Designing a minibinder against phenylalanyl-tRNA synthetase subunit alpha

Our target is the alpha subunit of a Flavobacteriaceae phenylalanyl-tRNA synthetase, or possibly one domain of it. The site is a stretch of beta strands and adjoining loops, where hydrophobic side chains lie among charged and polar ones.

Target sequence: MKKDIDIPVVEDVYVAIVYEWDDEMLTKVWNAYLINNKETAIEMAIIVSNGSNDTDKTATIRHGLGTLEGKSFKKFEPLQEEIFALDNVFSLSFFSNNRLFDKKYIFKKNTISSKALTTIPLIGKEGIITP

Starting binder, 74 residues: SQKEDILRFLGELFGRIEDENNNVDEVAQILVDLVRKFGLSPDEVEKAFKENFPFSEEGKKALKRVIDKLRERV

Folding the sequences together gives this model.
């Protein structure tokens, strides 16, 4: 029986890999975004990113994102296509209603591709999103 | 509990402080938000770090810099 312990579940907060024009409108580039699709703010958001496969791993990158208001999003990391051959993990933590929430967002190797683009909620640009 | 949540959050920051590429100013600003939200003092944060996490010698130096900046900003 599993209902006698509440385990906090992250809802309406996503990491997405967005494929969009660069600032100069010369090429399309890939950027990671944190999306707060809740009606209320999340606070003290931190994302830790790293990539790996059986033999290789990237450096760990740590991002302090602070507060994201309800129905907002924030770009946090440019991605080079070389890392798409790796499993890319974004580990999120944040406070909401004075409780700590955390979730890992995993983009399996070879799944970030322009062949898999869909419209990303709230942002309205094309990208890859994982639940 | 709130105490458990705070300690788990400090554990994530412990990892950042131990990281050779940590950003002392960024970590300090995160701690400003934490102390203001939960009514903590810089001394309480420093004590919680020292009592609960196994800092390396370099990490102890980084922690000192972070706590000094926290004290300046609160």
């Amino acid at each position: 029986m599993k209902k006698d312990i509440d385990i906090p579940v992250v809802e309406d907060v996503y990491v997405a890999i967005v494929y969009e024009w660069d600032d100069e409108m010369l090429t399309k580039v890939w950027n990671a975004y944190l999306i707060n699709n809740k009606e209320t703010a999340i606070e003290m958001a931190i994302i830790v990113s790293n990539g790996s496969n059986d033999t290789d791993k990237t450096a760990t990158i740590r991002h302090g994102l602070g507060t994201l208001e309800g129905k907002s999003f924030k770009k946090f990391e440019p991605l080079q296509e070389e890392i798409f051959a790796l499993d890319n993990v974004f580990s999120l933590s944040f406070f909401s209603n004075n409780r700590l929430f955390d979730k890992k967002y995993i983009f399996k190797k070879n799944t970030i591709s322009s062949k898999a683009l869909t419209t990303i909620p709230l942002i309205g640009k094309e990208g890859i999103i994982t639940p | 509990s709130q105490k458990e949540d705070i300690l788990r959050f400090l554990g994530e920051l412990f990892g950042r402080i131990e990281d050779e590429n940590n950003n002392v100013d960024e970590v300090a600003q995160i701690l400003v938000d934490l102390v203001r939200k939960f009514g903590l003092s810089p001394d309480e944060v420093e004590k919680a770090f020292k009592e609960n996490f196994p800092f390396s010698e370099e990490g102890k130096k980084a922690l000192k810099r972070v706590i000094d900046k926290l004290r300046e900003r609160v």

Every structure and every effect on binding here is a model's prediction, with nothing measured.

The binder meets the site with two helices. The first lies against the target's M44, I46, R62, F95, L100 and D102, and the second against its E43, M44, G64, F95 and N98. Each candidate is made from the best design so far, the current lead, and compared with it.

1. We begin with D to W at position 5 and L to V at position 13 in the first helix, plus E to Q at position 26 in the second. D5 and E26 hydrogen-bond to the target backbone at L100 and G64 respectively, while L13 grazes target I46. The calculation strongly disfavors this candidate, so we keep the starting design. The binder can no longer be placed reliably. Lost hydrogen bonds or poorer packing could be responsible, but we cannot separate the changes.

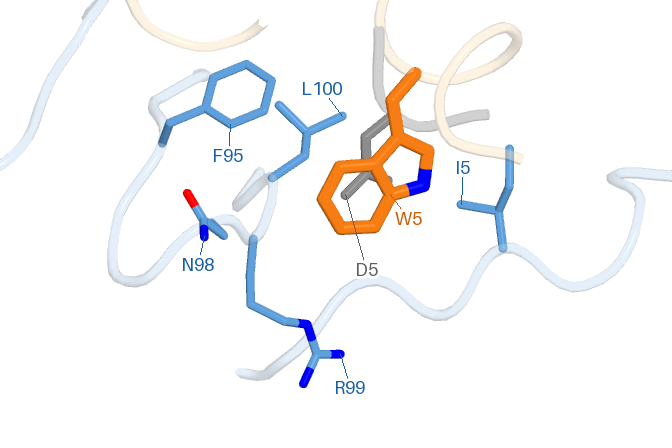
D to W at position 5, with the old side chain gray, the new one orange, and target I5, F95, N98, R99 and L100 blue. Dashes in these pictures mark polar contacts in a single prediction; the text goes by what most predictions agree on, which may be fewer bonds.

2. In the first helix we try F to Y at position 9, G to E at position 15 and R to M at position 16. F9 sits among target M44, I46, F95 and L100, while R16 leans on target R62 and G15 just reaches it. Computed binding goes up sharply, and this becomes the current lead. Y9 keeps the ring's contacts and adds a hydrogen bond to the backbone of target M44. E15 meets target R62, M16 meets both R62 and I46, and the unchanged E26 settles against target G64. The extra bond and better charge matching around R62 may both help, though the credit belongs to the set.

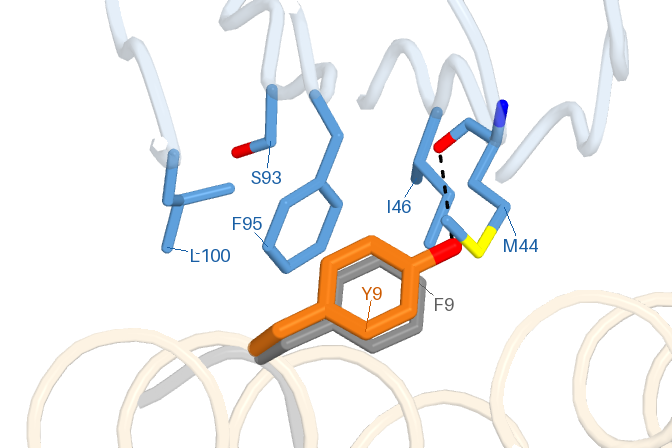
F to Y at position 9, with target M44, I46, S93, F95 and L100.

3. Next is E to R at position 26, where the glutamate rests on target G64 and bonds to its backbone. The candidate ranks far worse and is dropped. The binder adopts a different pose, with R26 forming a salt bridge to target E43 and a hydrogen bond to target N98. Arginine's side chain cannot accept a backbone hydrogen bond, and its length and reversed charge may encourage the move.

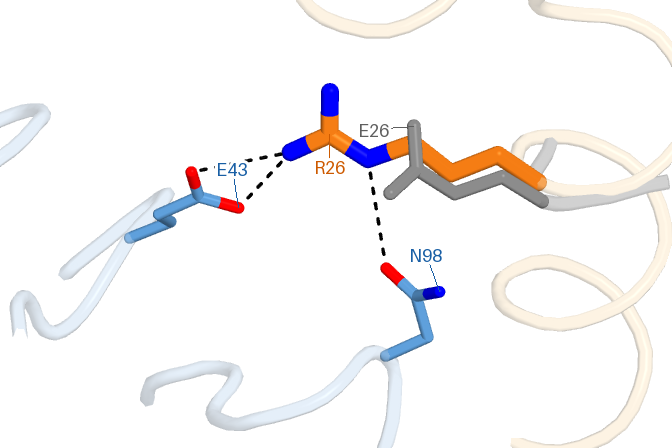
E to R at position 26, with target E43 and N98 and the old binder laid onto the new pose.

4. Now consider L to G at position 13, whose leucine lies against target I46 in the current lead. This is predicted to be severely damaging, and leucine stays. No dependable pose emerges. Glycine removes hydrophobic bulk and tends to loosen helices, so both fold and interface may suffer.

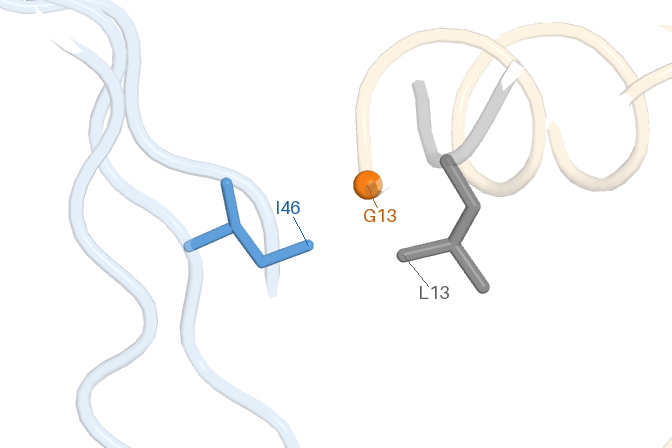
L to G at position 13, beside target I46.

5. R to K at position 8 alters a first-helix residue that touches target L100 and forms a salt bridge with target D102. Computed binding holds level, and the current lead stands. Lysine keeps both interactions, suggesting that either long, positive side chain serves.

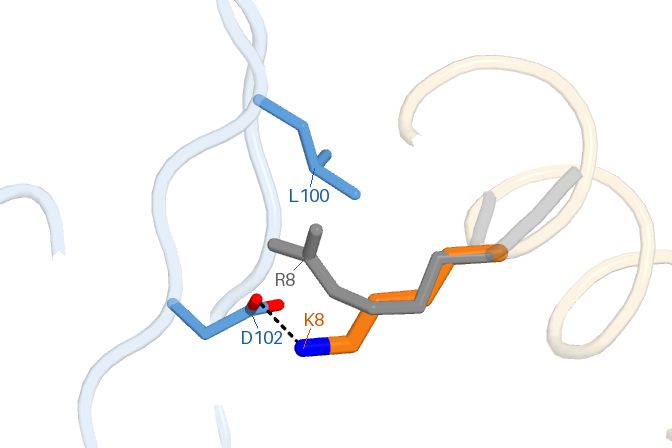
R to K at position 8, with target L100 and D102.

6. One helical turn along comes E to L at position 12, where glutamate brushes target I46, V48 and S93. This candidate outperforms the current lead in silico and replaces it. Leucine makes only light contact with target I46 and S93, so contacts alone do not explain the gain. A nonpolar residue probably costs less than a charge to shield from water here.

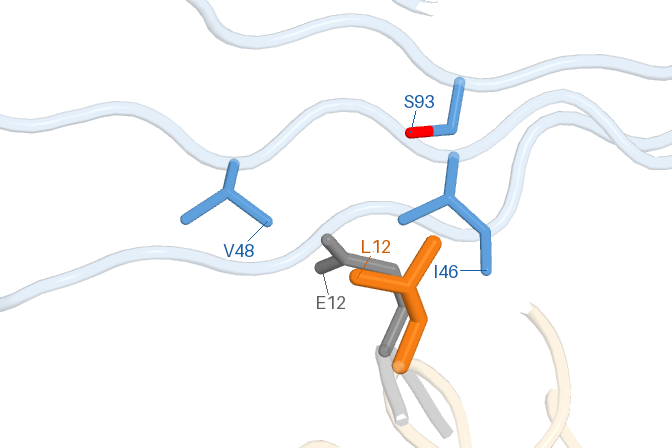
E to L at position 12, with target I46, V48 and S93.

7. In the second helix we combine I to T at position 30, K to Y at position 37 and F to L at position 38. I30 skims target M44 and G64. K37 touches target M44, pairs with E43 and hydrogen-bonds to N98, while F38 rests on target F95 and N98. The combination ranks worse and is set aside. Y37 trades the salt bridge for contact with target F95 and backbone bonds to N97 and N98, and binder L34 also reaches F95. However, T30 loses target G64 and L38 loses target N98. Reduced hydrophobic coverage could outweigh the gains.

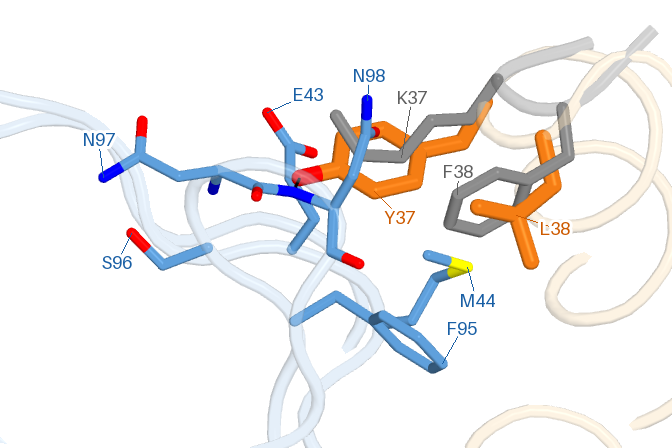
K to Y at position 37 and F to L at position 38, with target E43, M44, F95, S96, N97 and N98.

8. E to M at position 26 again replaces the glutamate bonded to target G64. The change is predicted to be tolerated, without gain, so E26 remains. Methionine touches G64 without the hydrogen bond, while binder I30 gains contact with target I46 and Y9 loses packing against target M44. That bond thus seems dispensable, and arginine's problem was more likely its charge or shape.

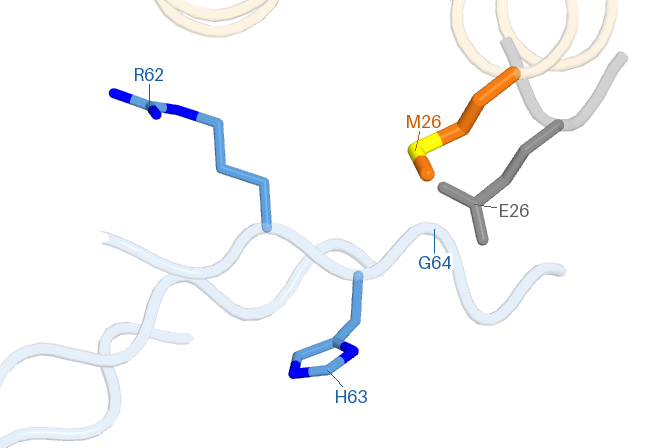
E to M at position 26, with target R62, H63 and G64.

9. K to R at position 3 changes a first-helix residue with no consistent target partner. It ranks about the same and is not kept. Arginine also stays clear of the target, which presumably explains the result.

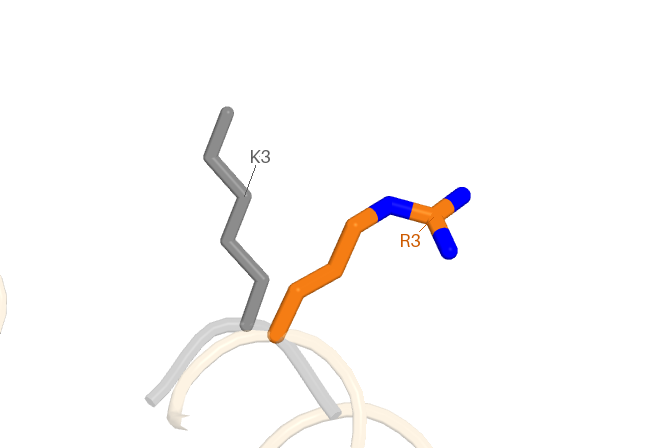
K to R at position 3, with no target residue near enough to draw.

10. Q to E at position 29 adds a charge to the second helix, where glutamine makes no lasting target contact. The calculation is indifferent, and we retain glutamine. The glutamate finds no partner either, and probably faces solvent.

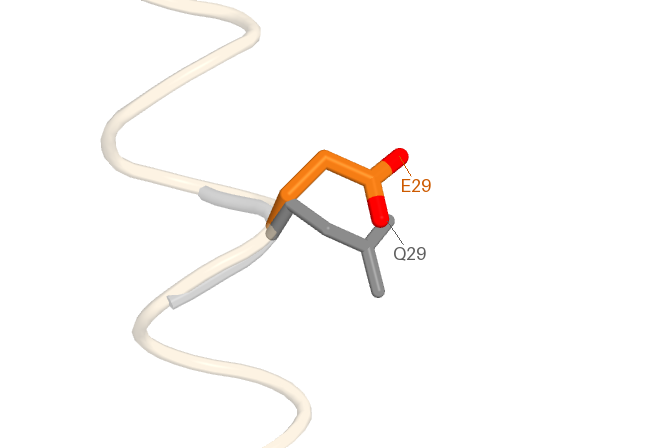
Q to E at position 29, with no target residue close by.

11. With R to K at position 36, we replace a second-helix arginine that sits off the interface. Computed binding is essentially unchanged, as is the current lead. Lysine preserves the charge and likewise leaves the target alone.

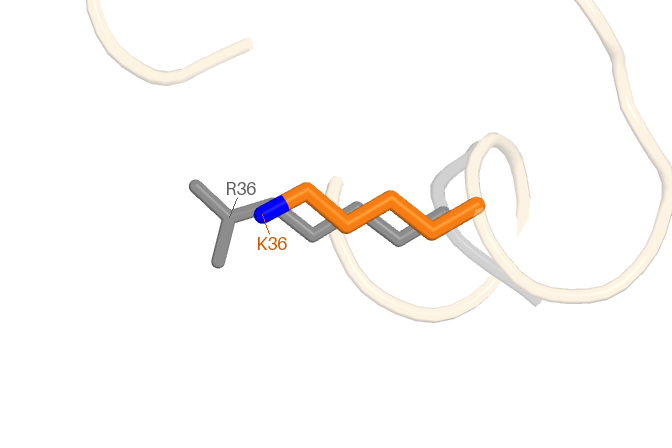
R to K at position 36, with no target residue in drawing range.

12. F to Y at position 38 adds a hydroxyl to the ring lying against target F95 and N98. The candidate performs comparably in silico and is not adopted. Tyrosine touches both residues more lightly, hinting that close packing here contributes little.

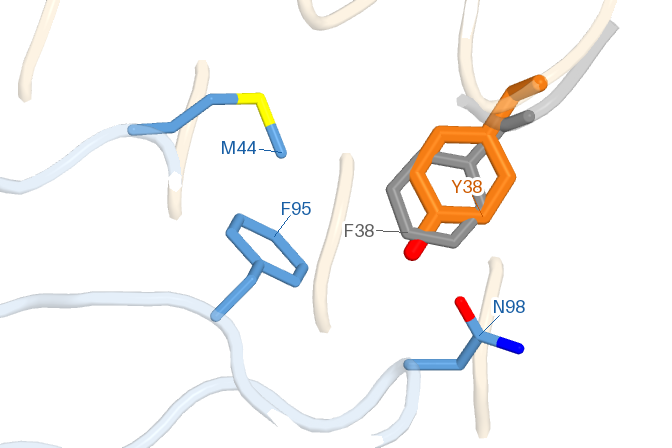
F to Y at position 38, with target M44, F95 and N98.

13. F to L at position 38, now alone, removes that same ring. This is predicted to be tolerated, though F38 stays. Leucine has no persistent target contact, and binder K37 loses its packing against target N98. The ring appears to be optional.

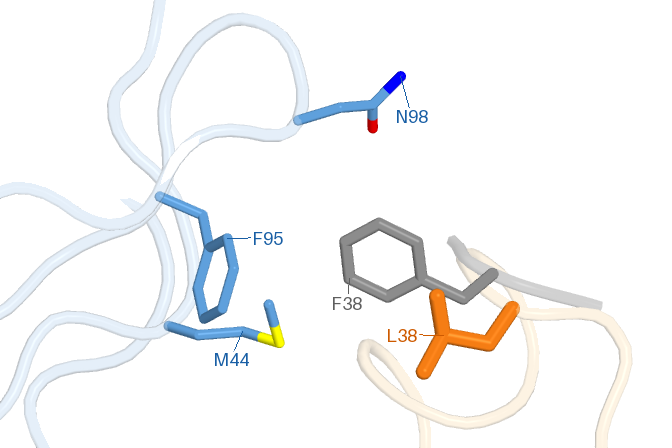
F to L at position 38, with target M44, F95 and N98.

14. K to Y at position 37, also alone, replaces the lysine engaging target E43, M44 and N98. It ranks level with the current lead, which we keep. Tyrosine touches those residues plus target F95 and bonds to the N98 backbone, perhaps offsetting the lost salt bridge. Candidate 7's decline therefore points to T30, or to the changes acting together.

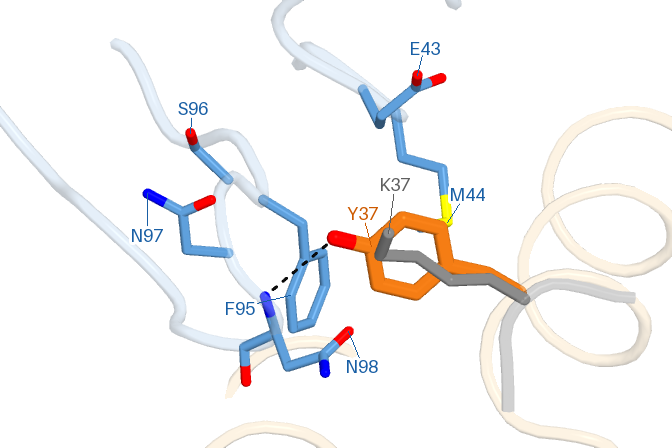
K to Y at position 37, with target E43, M44, F95, S96, N97 and N98.

15. I to L at position 30 reshapes a side chain that only skims target M44 and G64. The calculation favors it, giving us a new current lead. Leucine nestles against target M44 and I46, and binder L34 gains contact with target F95. Moving the branch point away from the backbone plausibly lets the same bulk fit this hydrophobic patch better.

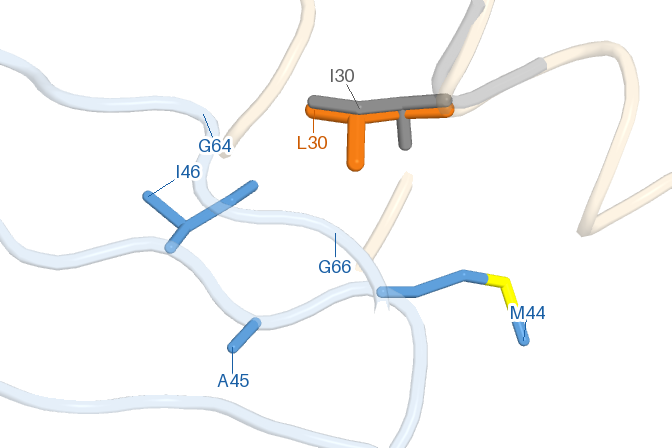
I to L at position 30, with target M44, A45, I46, G64 and G66.

16. D to R at position 33 reverses the charge of a second-helix residue lying against target M44. Computed binding stays about the same, and aspartate is retained. Arginine keeps the contact, which apparently depends little on charge.

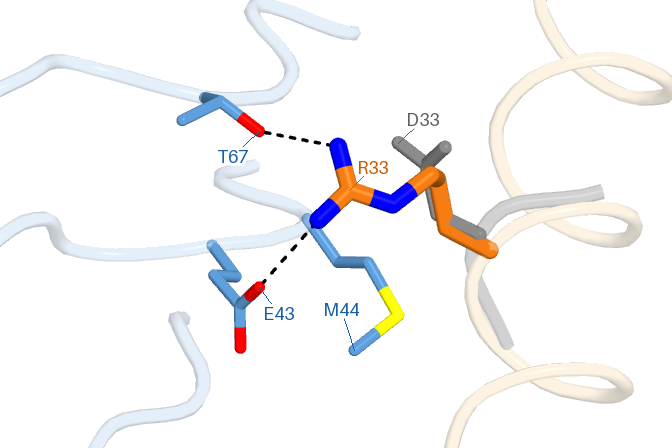
D to R at position 33, with target E43, M44 and T67.

The best design overall is candidate 15, which carries Y9, L12, E15, M16 and L30. It ranks far better than the start, with a confidently predicted interface.

Final sequence: SQKEDILRYLGLLFEMIEDENNNVDEVAQLLVDLVRKFGLSPDEVEKAFKENFPFSEEGKKALKRVIDKLRERV

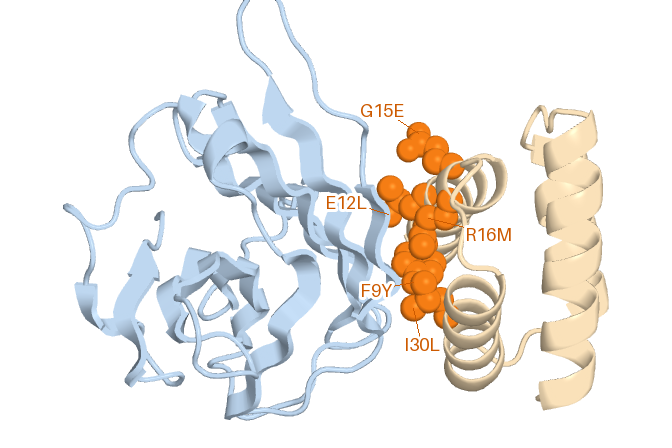
The final complex, with the target pale blue, the binder pale orange, and side chains that differ from the start as orange spheres.

So what does this target want? The predictions favor hydrophobic coverage of its M44, I46, F95 and L100, supplied by an aromatic ring at binder position 9 and leucines at 12, 30 and 34. They favor Y9, E15 and M16 as a set, combining a backbone hydrogen bond with acidic and nonpolar neighbors for target R62.

Around that patch, the favored design keeps D5 bonded to target L100, D19 paired with target R62, and a positive residue at position 8 facing target D102. Position 26 accepts glutamate or methionine, position 37 accepts lysine or tyrosine, and positions 3, 29, 33, 36 and 38 tolerate the single changes tried. The predictions argue against glycine at 13, arginine at 26 and the combination of W5, V13 and Q26, and more tentatively against threonine at 30.